Interviewer: The target is TsaE, a tRNA threonylcarbamoyladenosine biosynthesis protein from Rosistilla.

Target sequence: MHNHQLCRMSIHSLDDTDRLGRMLAQRLPDRATIGLVGTLGAGKTRLVQSVAAAIGVPEGTATSPTFTLIQPYHAANKKIYHVDAYRVNDLDEFLELGIEELMEEPGAWVFVEWGDRVADVFPDETLWLRIEVASPTQREVTFFGDPAVWESLFFNSL

Starting nanobody, numbered sequentially along its chain: EVQLVESGGGLVQPGGSLRLSCAASDYIKKVFAVGWYRQAPGKGREFVAAIFDDGLTFYADSVKGRFTISRDNSKNTVYLQMNSLRAEDTAVYYCAALDTYENQKSYWGQGTQVTVSS

The predicted pose of the binder on its target:
Amino acid sequence: MHNHQLCRMSIHSLDDTDRLGRMLAQRLPDRATIGLVGTLGAGKTRLVQSVAAAIGVPEGTATSPTFTLIQPYHAANKKIYHVDAYRVNDLDEFLELGIEELMEEPGAWVFVEWGDRVADVFPDETLWLRIEVASPTQREVTFFGDPAVWESLFFNSL
Amino acid sequence: EVQLVESGGGLVQPGGSLRLSCAASDYIKKVFAVGWYRQAPGKGREFVAAIFDDGLTFYADSVKGRFTISRDNSKNTVYLQMNSLRAEDTAVYYCAALDTYENQKSYWGQGTQVTVSS
Repeated sequence: MHNHQLCRMSIHSLDDTDRLGRMLAQRLPDRATIGLVGTLGAGKTRLVQSVAAAIGVPEGTATSPTFTLIQPYHAANKKIYHVDAYRVNDLDEFLELGIEELMEEPGAWVFVEWGDRVADVFPDETLWLRIEVASPTQREVTFFGDPAVWESLFFNSL
Repeated sequence: EVQLVESGGGLVQPGGSLRLSCAASDYIKKVFAVGWYRQAPGKGREFVAAIFDDGLTFYADSVKGRFTISRDNSKNTVYLQMNSLRAEDTAVYYCAALDTYENQKSYWGQGTQVTVSS
């Protein structure tokens, strides 16, 4: 897990989570791996749902993959692999699911809930979002990653 | 094409305040995001803050709580209110805009100097 902090934002409502999802859908590169870190109920699944909705995945399709481990979603020539590492106890079994191949697939976004549990398999280019509960209705999201990769998250270089 | 003009920089004492303005030549709703970067002597360009067309705001950790980004669509202008300024905030501040029309095109202003010194 990268320790370089890129930026922070506050979430005050589910509308803010949806806005973050839309921003990510607009700004993520063609291929990306995103690690989501936070306690149960922090909003990790909702964020993935918001990104999926932003690219046109039908409402209600994106659900927590806790028991299925990996769920694919498709829309607009984009693929989302929604992964939940909460139940992972054996890293080798996790790798046998083919996660590394999904992370290399052109046009794919791989979102890994509880990604810190399997951080060793992530590429150095991974974007990490740590979601901290500040109150029942408020979250703080901190972005971490290699600044050489993510300096263009908000604006393209000249 | 969007043209950006920064203003409001200057010399200020530690603990002081400044408000930077970024005026866009075209109607600001044509842009997806407006933000501020800064570059101190001998350093790379550093993200400061951004505001998106739906009101979502992001801040570098070093400025969160001290700086506030806002926009006034009636004046086609984005502001950066900088409070509790420190010597480490000394830099050239650049306004940037991301065009939602093309999604790949960013526009940059010429920069405005902020100097925090006794």

Designer: Every structure and outcome here is a prediction, with no binding measurements behind it.

Interviewer: The first variant is V34N, in the binder's CDR1, where Val34 only grazes target Phe155. What happens?

Designer: It is predicted to be beneficial and becomes the parent sequence. Asn34 is just as peripheral, but binder Ala50 gains contact with target Phe154. The effect may be indirect, through how the neighboring residues settle.

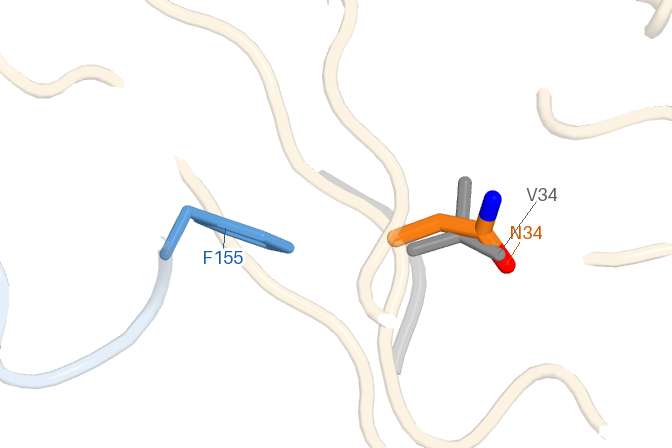
V34N beside target Phe155, with old side chains gray, new ones orange and target residues blue in all close-ups. These views use one predicted model apiece and draw its polar contacts as dashes; only those that persist from model to model count as bonds in the text.

Interviewer: What about N103L with Q104E, in CDR3? Asn103 has no steady target contact, while Gln104 hydrogen-bonds to target Gln26, Arg27 and Asn156.

Designer: This is a far poorer predicted binder, with no reliable placement on the target. Leucine might disturb the loop, or glutamate the hydrogen bonds, but the pair does not separate them.

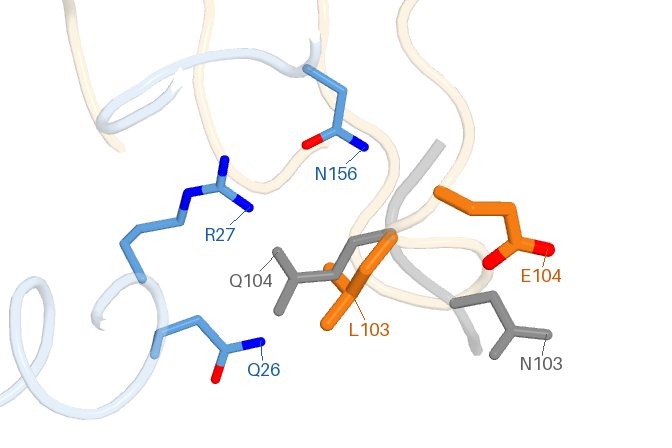
N103L and Q104E overlaid on the parent pose, with target Gln26, Arg27 and Asn156.

Interviewer: And T57W with S106Y? Thr57 in CDR2 brushes target Met9, and Ser106 in CDR3 lies against target Asn156, hydrogen-bonding to its backbone.

Designer: Together they are predicted to be strongly deleterious, and no dependable complex emerges. Both replace small polar side chains with large rings, so crowding at either site is plausible.

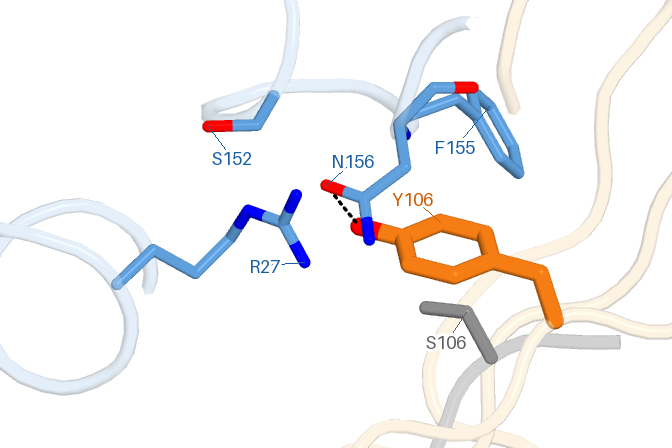
S106Y with target Arg27, Ser152, Phe155 and Asn156.

Interviewer: Suppose Q104E comes with D54F. Gln104 has the same hydrogen bonds, and Asp54 in CDR2 rests against target Arg19 and forms a salt bridge with Arg22.

Designer: That gives a much poorer predicted binder, whose position is uncertain. Phenylalanine cannot supply the negative charge that suits these helix arginines, although D54F is not isolated here.

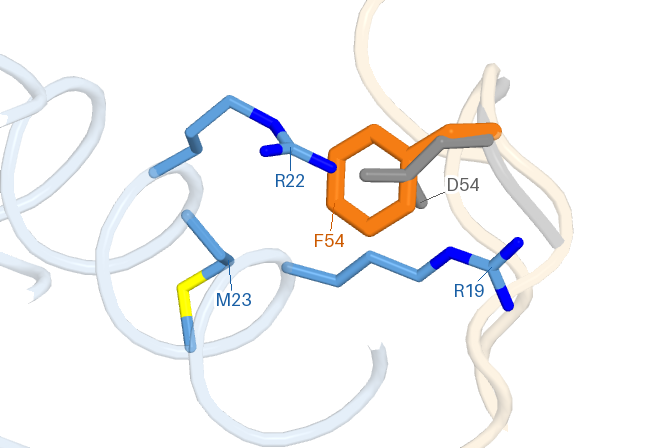
D54F overlaid on the parent pose, with target Arg19, Arg22 and Met23.

Interviewer: How does A33M fare? Ala33 in CDR1 sits against target Phe155.

Designer: The mutation is predicted to be deleterious. Met33 reaches target Met23 and Phe154 as well as Phe155, but binder Ala50 and Phe52 lose Phe154, and Leu56 loses target Leu20. The longer side chain seems to displace its neighbors.

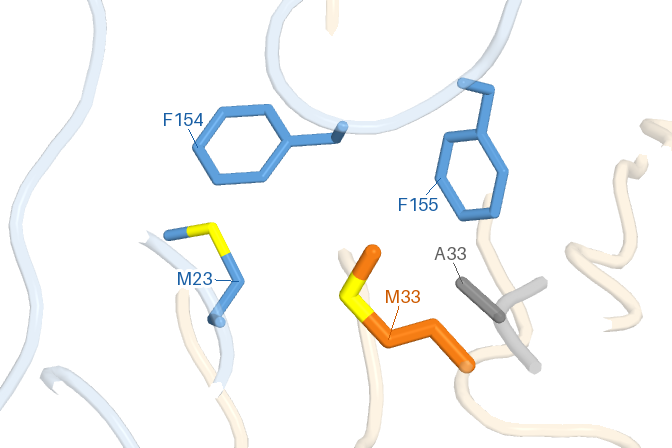
A33M with target Met23, Phe154 and Phe155.

Interviewer: Now take Q104E with S106T. Gln104 still bonds to target Gln26, Arg27 and Asn156, and Ser106 to the Asn156 backbone.

Designer: The result is a better predicted binder, and both mutations enter the parent sequence. Glu104 hydrogen-bonds to Gln26 and forms a salt bridge with Arg27. Thr106 keeps the backbone bond, adds another to Asn156 and contacts target Phe155, probably helped by its extra methyl group. Binder Asp53 also pairs with target Arg22. Neither mutation can take sole credit, but glutamate fits here, which casts suspicion on its earlier partners, N103L and D54F.

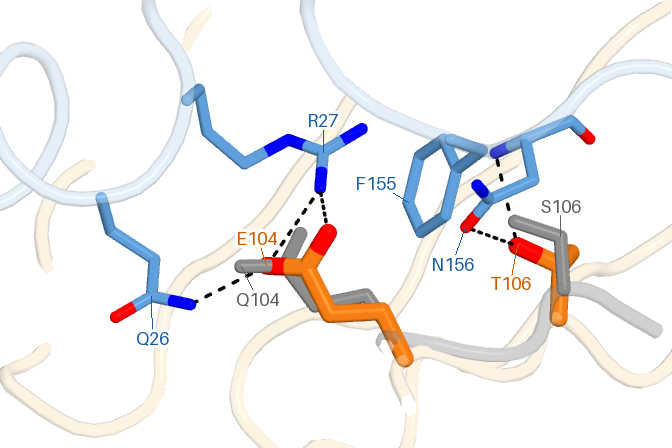
Q104E and S106T with target Gln26, Arg27, Phe155 and Asn156.

Interviewer: What does A33M do in this parent sequence, where Ala33 still lies against target Phe155?

Designer: Here it is predicted to be strongly deleterious. Met33 contacts target Arg27, Phe154 and Phe155, while binder Asp54 loses its backbone hydrogen bond to target Arg19 and Asp61 loses packing against target Arg8. Both backgrounds suggest that extra bulk at this position shifts the wider interface.

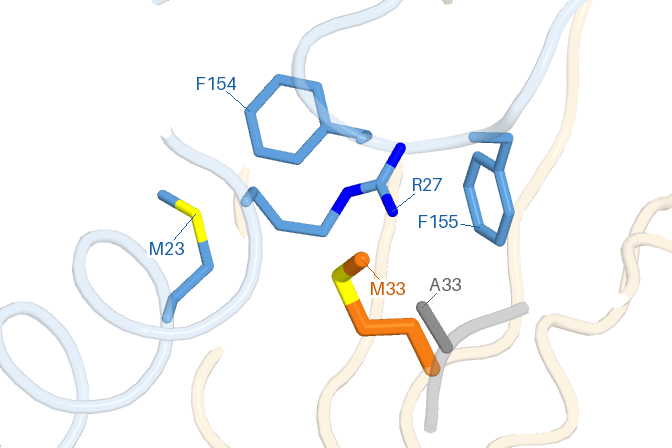
A33M with target Met23, Arg27, Phe154 and Phe155.

Interviewer: Consider N34D with E104I. Asn34 skims target Phe155, and Glu104 engages target Gln26 and Arg27.

Designer: A far poorer predicted binder results, with no convincing pose. Isoleucine can form neither the side-chain hydrogen bond nor the salt bridge, and aspartate adds charge near an aromatic ring. Either could be responsible.

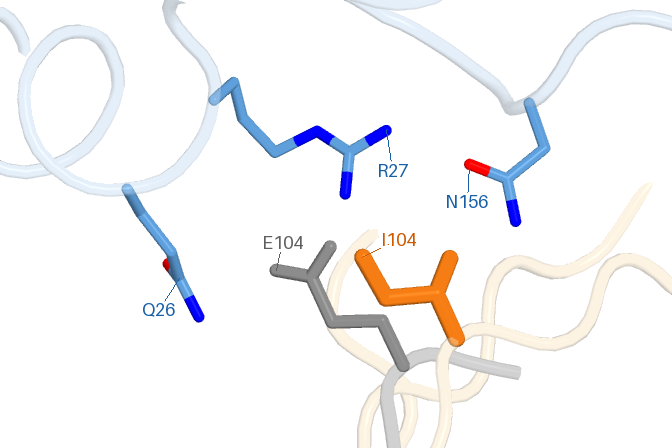
E104I with target Gln26, Arg27 and Asn156.

Interviewer: What about G35E with F58E? Gly35 in CDR1 hardly meets target Phe155, whereas Phe58 in CDR2 nestles among target Met9, Leu20, Met23, Phe143 and Phe154.

Designer: The pair is predicted to be highly deleterious, leaving the binding mode unresolved. Both put carboxylates by hydrophobic surfaces, where shedding water is costly. Losing the Phe58 ring is a likely contributor, though its share is unknown.

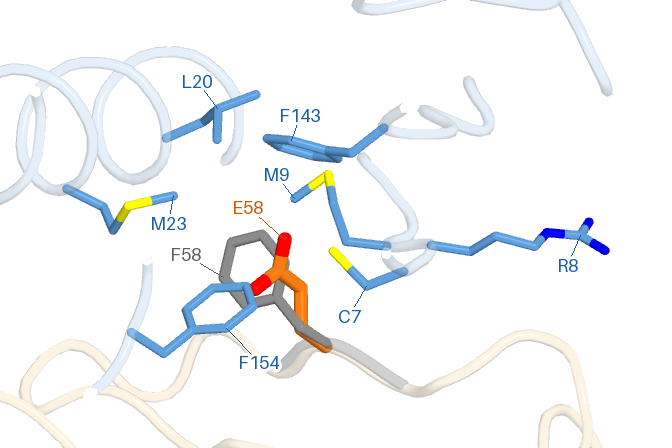
F58E overlaid on the parent pose, with target Cys7, Arg8, Met9, Leu20, Met23, Phe143 and Phe154.

Interviewer: And F32L with L98I? Phe32 in CDR1 lies along target Arg22, Gln26 and Arg27, and Leu98 in CDR3 touches target Arg27 and Phe155.

Designer: This variant is a much poorer predicted binder and finds no trustworthy placement. Both positions stay hydrophobic, so shape may be the issue: one loses a flat ring, and the other branches closer to the backbone.

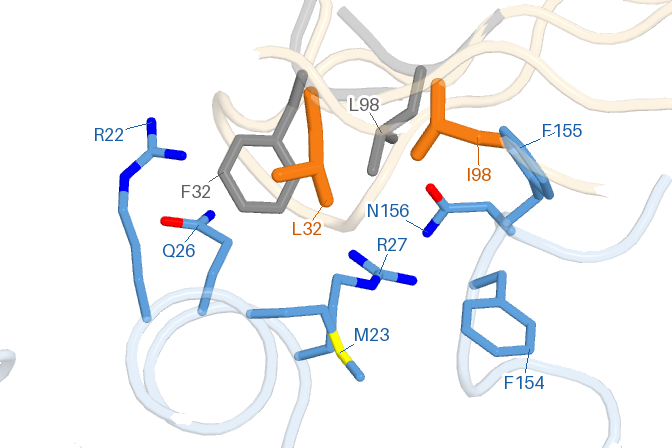
F32L and L98I overlaid on the parent pose, with target Arg22, Met23, Gln26, Arg27, Phe154, Phe155 and Asn156.

Interviewer: In CDR2, Phe52 packs against target Met23 and Phe154. What follows from F52T?

Designer: It is predicted to be beneficial, so Thr52 joins the parent sequence. Threonine only brushes Met23, but binder Phe32 now reaches that methionine and Leu56 gains contact with target Asp16. Removing the ring may let the surrounding residues fit more closely.

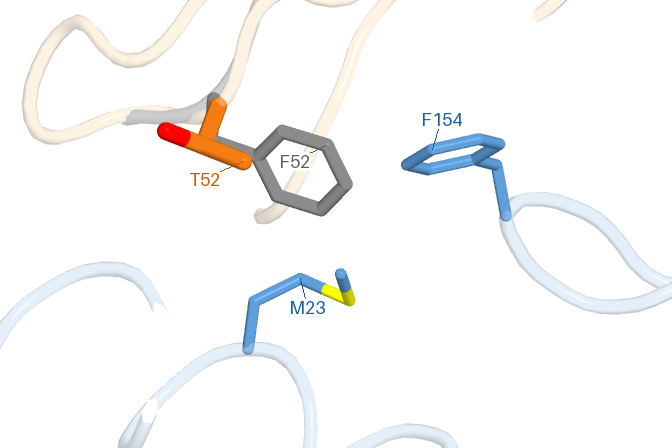
F52T with target Met23 and Phe154.

Interviewer: How about L98F with E104P? Leu98 contacts target Arg27 and Phe155, and Glu104 bonds to target Gln26 and Arg27.

Designer: The combination is predicted to be severely deleterious, without a credible complex. Proline removes the charge and constrains the CDR3 backbone, while phenylalanine may be too large for the leucine's space. Their effects cannot be separated.

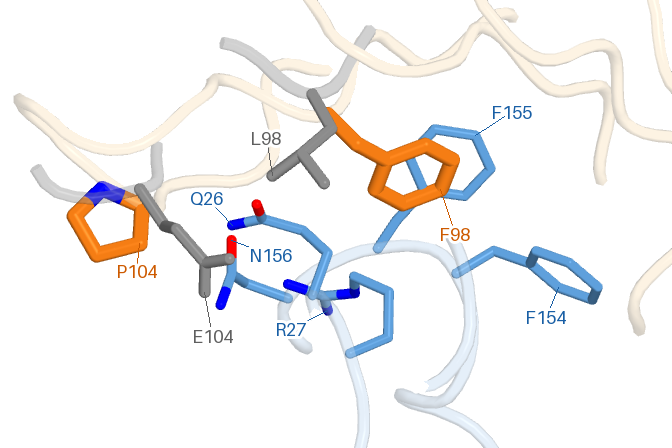
L98F and E104P overlaid on the parent pose, with target Gln26, Arg27, Phe154, Phe155 and Asn156.

Interviewer: What does F58Y do? Phe58 now touches target Cys7, Met9, Leu20, Met23, Phe143 and Phe154.

Designer: One added hydroxyl makes a far poorer predicted binder, with no well-defined pose. The hydrophobic pocket probably offers it neither room nor a hydrogen-bonding partner. That agrees with the variant containing F58E, and here the position is isolated.

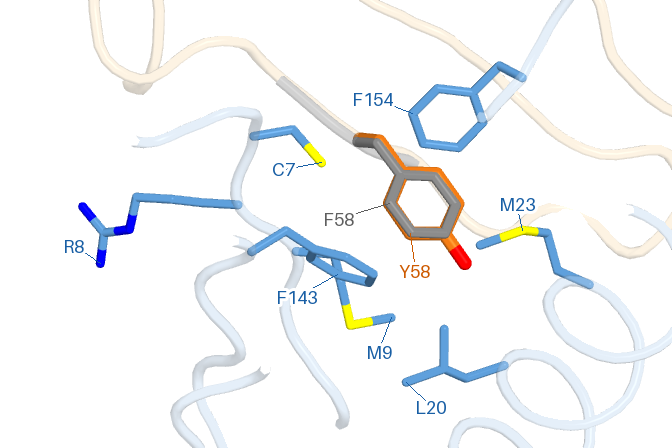
F58Y overlaid on the parent pose, with target Cys7, Arg8, Met9, Leu20, Met23, Phe143 and Phe154.

Interviewer: And G35R, where Gly35 makes only slight contact with target Phe155?

Designer: The predicted effect is strongly deleterious. Arg35 hydrogen-bonds to the backbone of target Phe154 and lies against Phe155 and Asn156. However, binder Ala33 loses Phe155, and Phe32 loses target Arg22 and Gln26. The arginine appears to push CDR1 away, and as with glutamate, there may be too little room for a long, charged side chain.

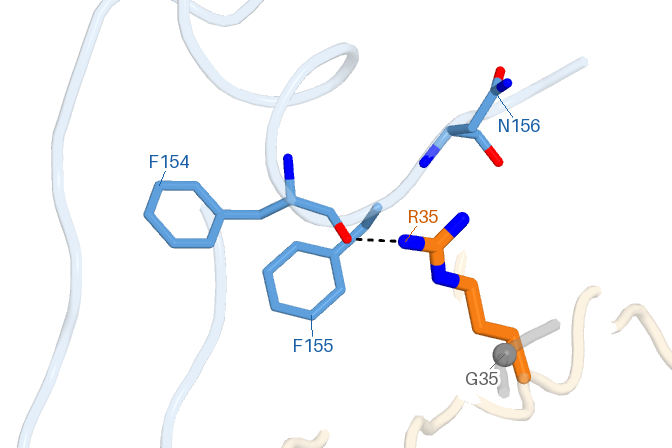
G35R with target Phe154, Phe155 and Asn156.

Interviewer: What happens with K105L? Lys105 in CDR3 just grazes target Asn156.

Designer: It yields a much poorer predicted binder that cannot be placed with confidence. The contacts do not explain this, though an effect on loop conformation is possible.

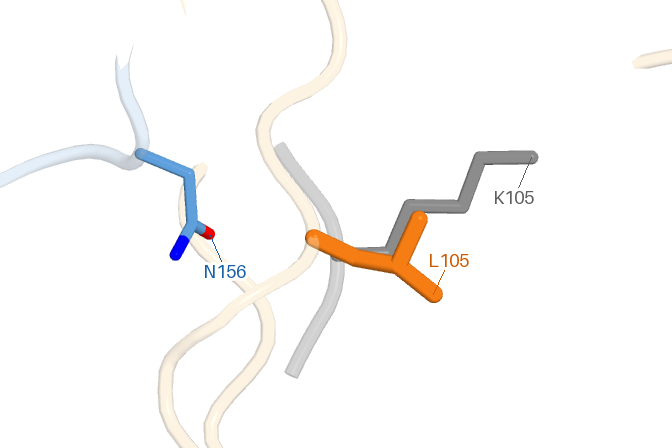
K105L overlaid on the parent pose, with target Asn156.

Interviewer: Which design is best overall?

Designer: The one carrying V34N, F52T, Q104E and S106T. It is a far better predicted binder than the starting nanobody, and its interface is modelled with confidence.

Final sequence: EVQLVESGGGLVQPGGSLRLSCAASDYIKKVFANGWYRQAPGKGREFVAAITDDGLTFYADSVKGRFTISRDNSKNTVYLQMNSLRAEDTAVYYCAALDTYENEKTYWGQGTQVTVSS

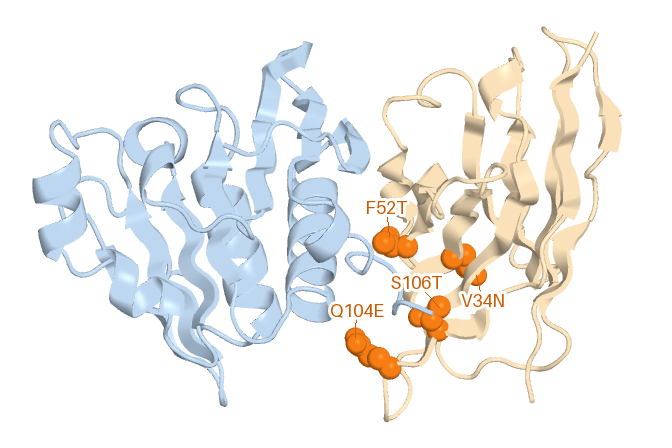
The final complex, with the target pale blue, the binder pale orange and side chains that differ from the start as orange spheres.

Interviewer: So what does this target want from a binder?

Designer: The predictions favor a closely fitted hydrophobic center. Binder Phe58 fills the pocket around target Met9, Leu20, Met23, Phe143 and Phe154, with Leu56 and Phe47 alongside. Target Phe155 is surrounded by binder Ala33, Tyr37, Ala50, Ala96, Leu98 and Trp108, while binder Phe32 covers the helix at Arg22, Met23 and Gln26.

Around that center, they favor acidic side chains facing the target's arginines: Asp53 and Asp54 at Arg22, Asp61 at Arg8, and Glu104 at Arg27. Binder Thr106 suits target Asn156, and binder Tyr59 pairs backbone to backbone with Arg8. Threonine is preferred to phenylalanine at binder position 52, and asparagine to valine at 34.

They disfavor polar groups at binder position 58, long side chains at 33 and 35, and leucine in place of Lys105. Paired mutations also suggest, less firmly, keeping the shapes of Phe32 and Leu98 and the charges of Asp54 and Glu104. Above all, the predictions argue against added bulk that gains local contacts while dislodging the neighbors.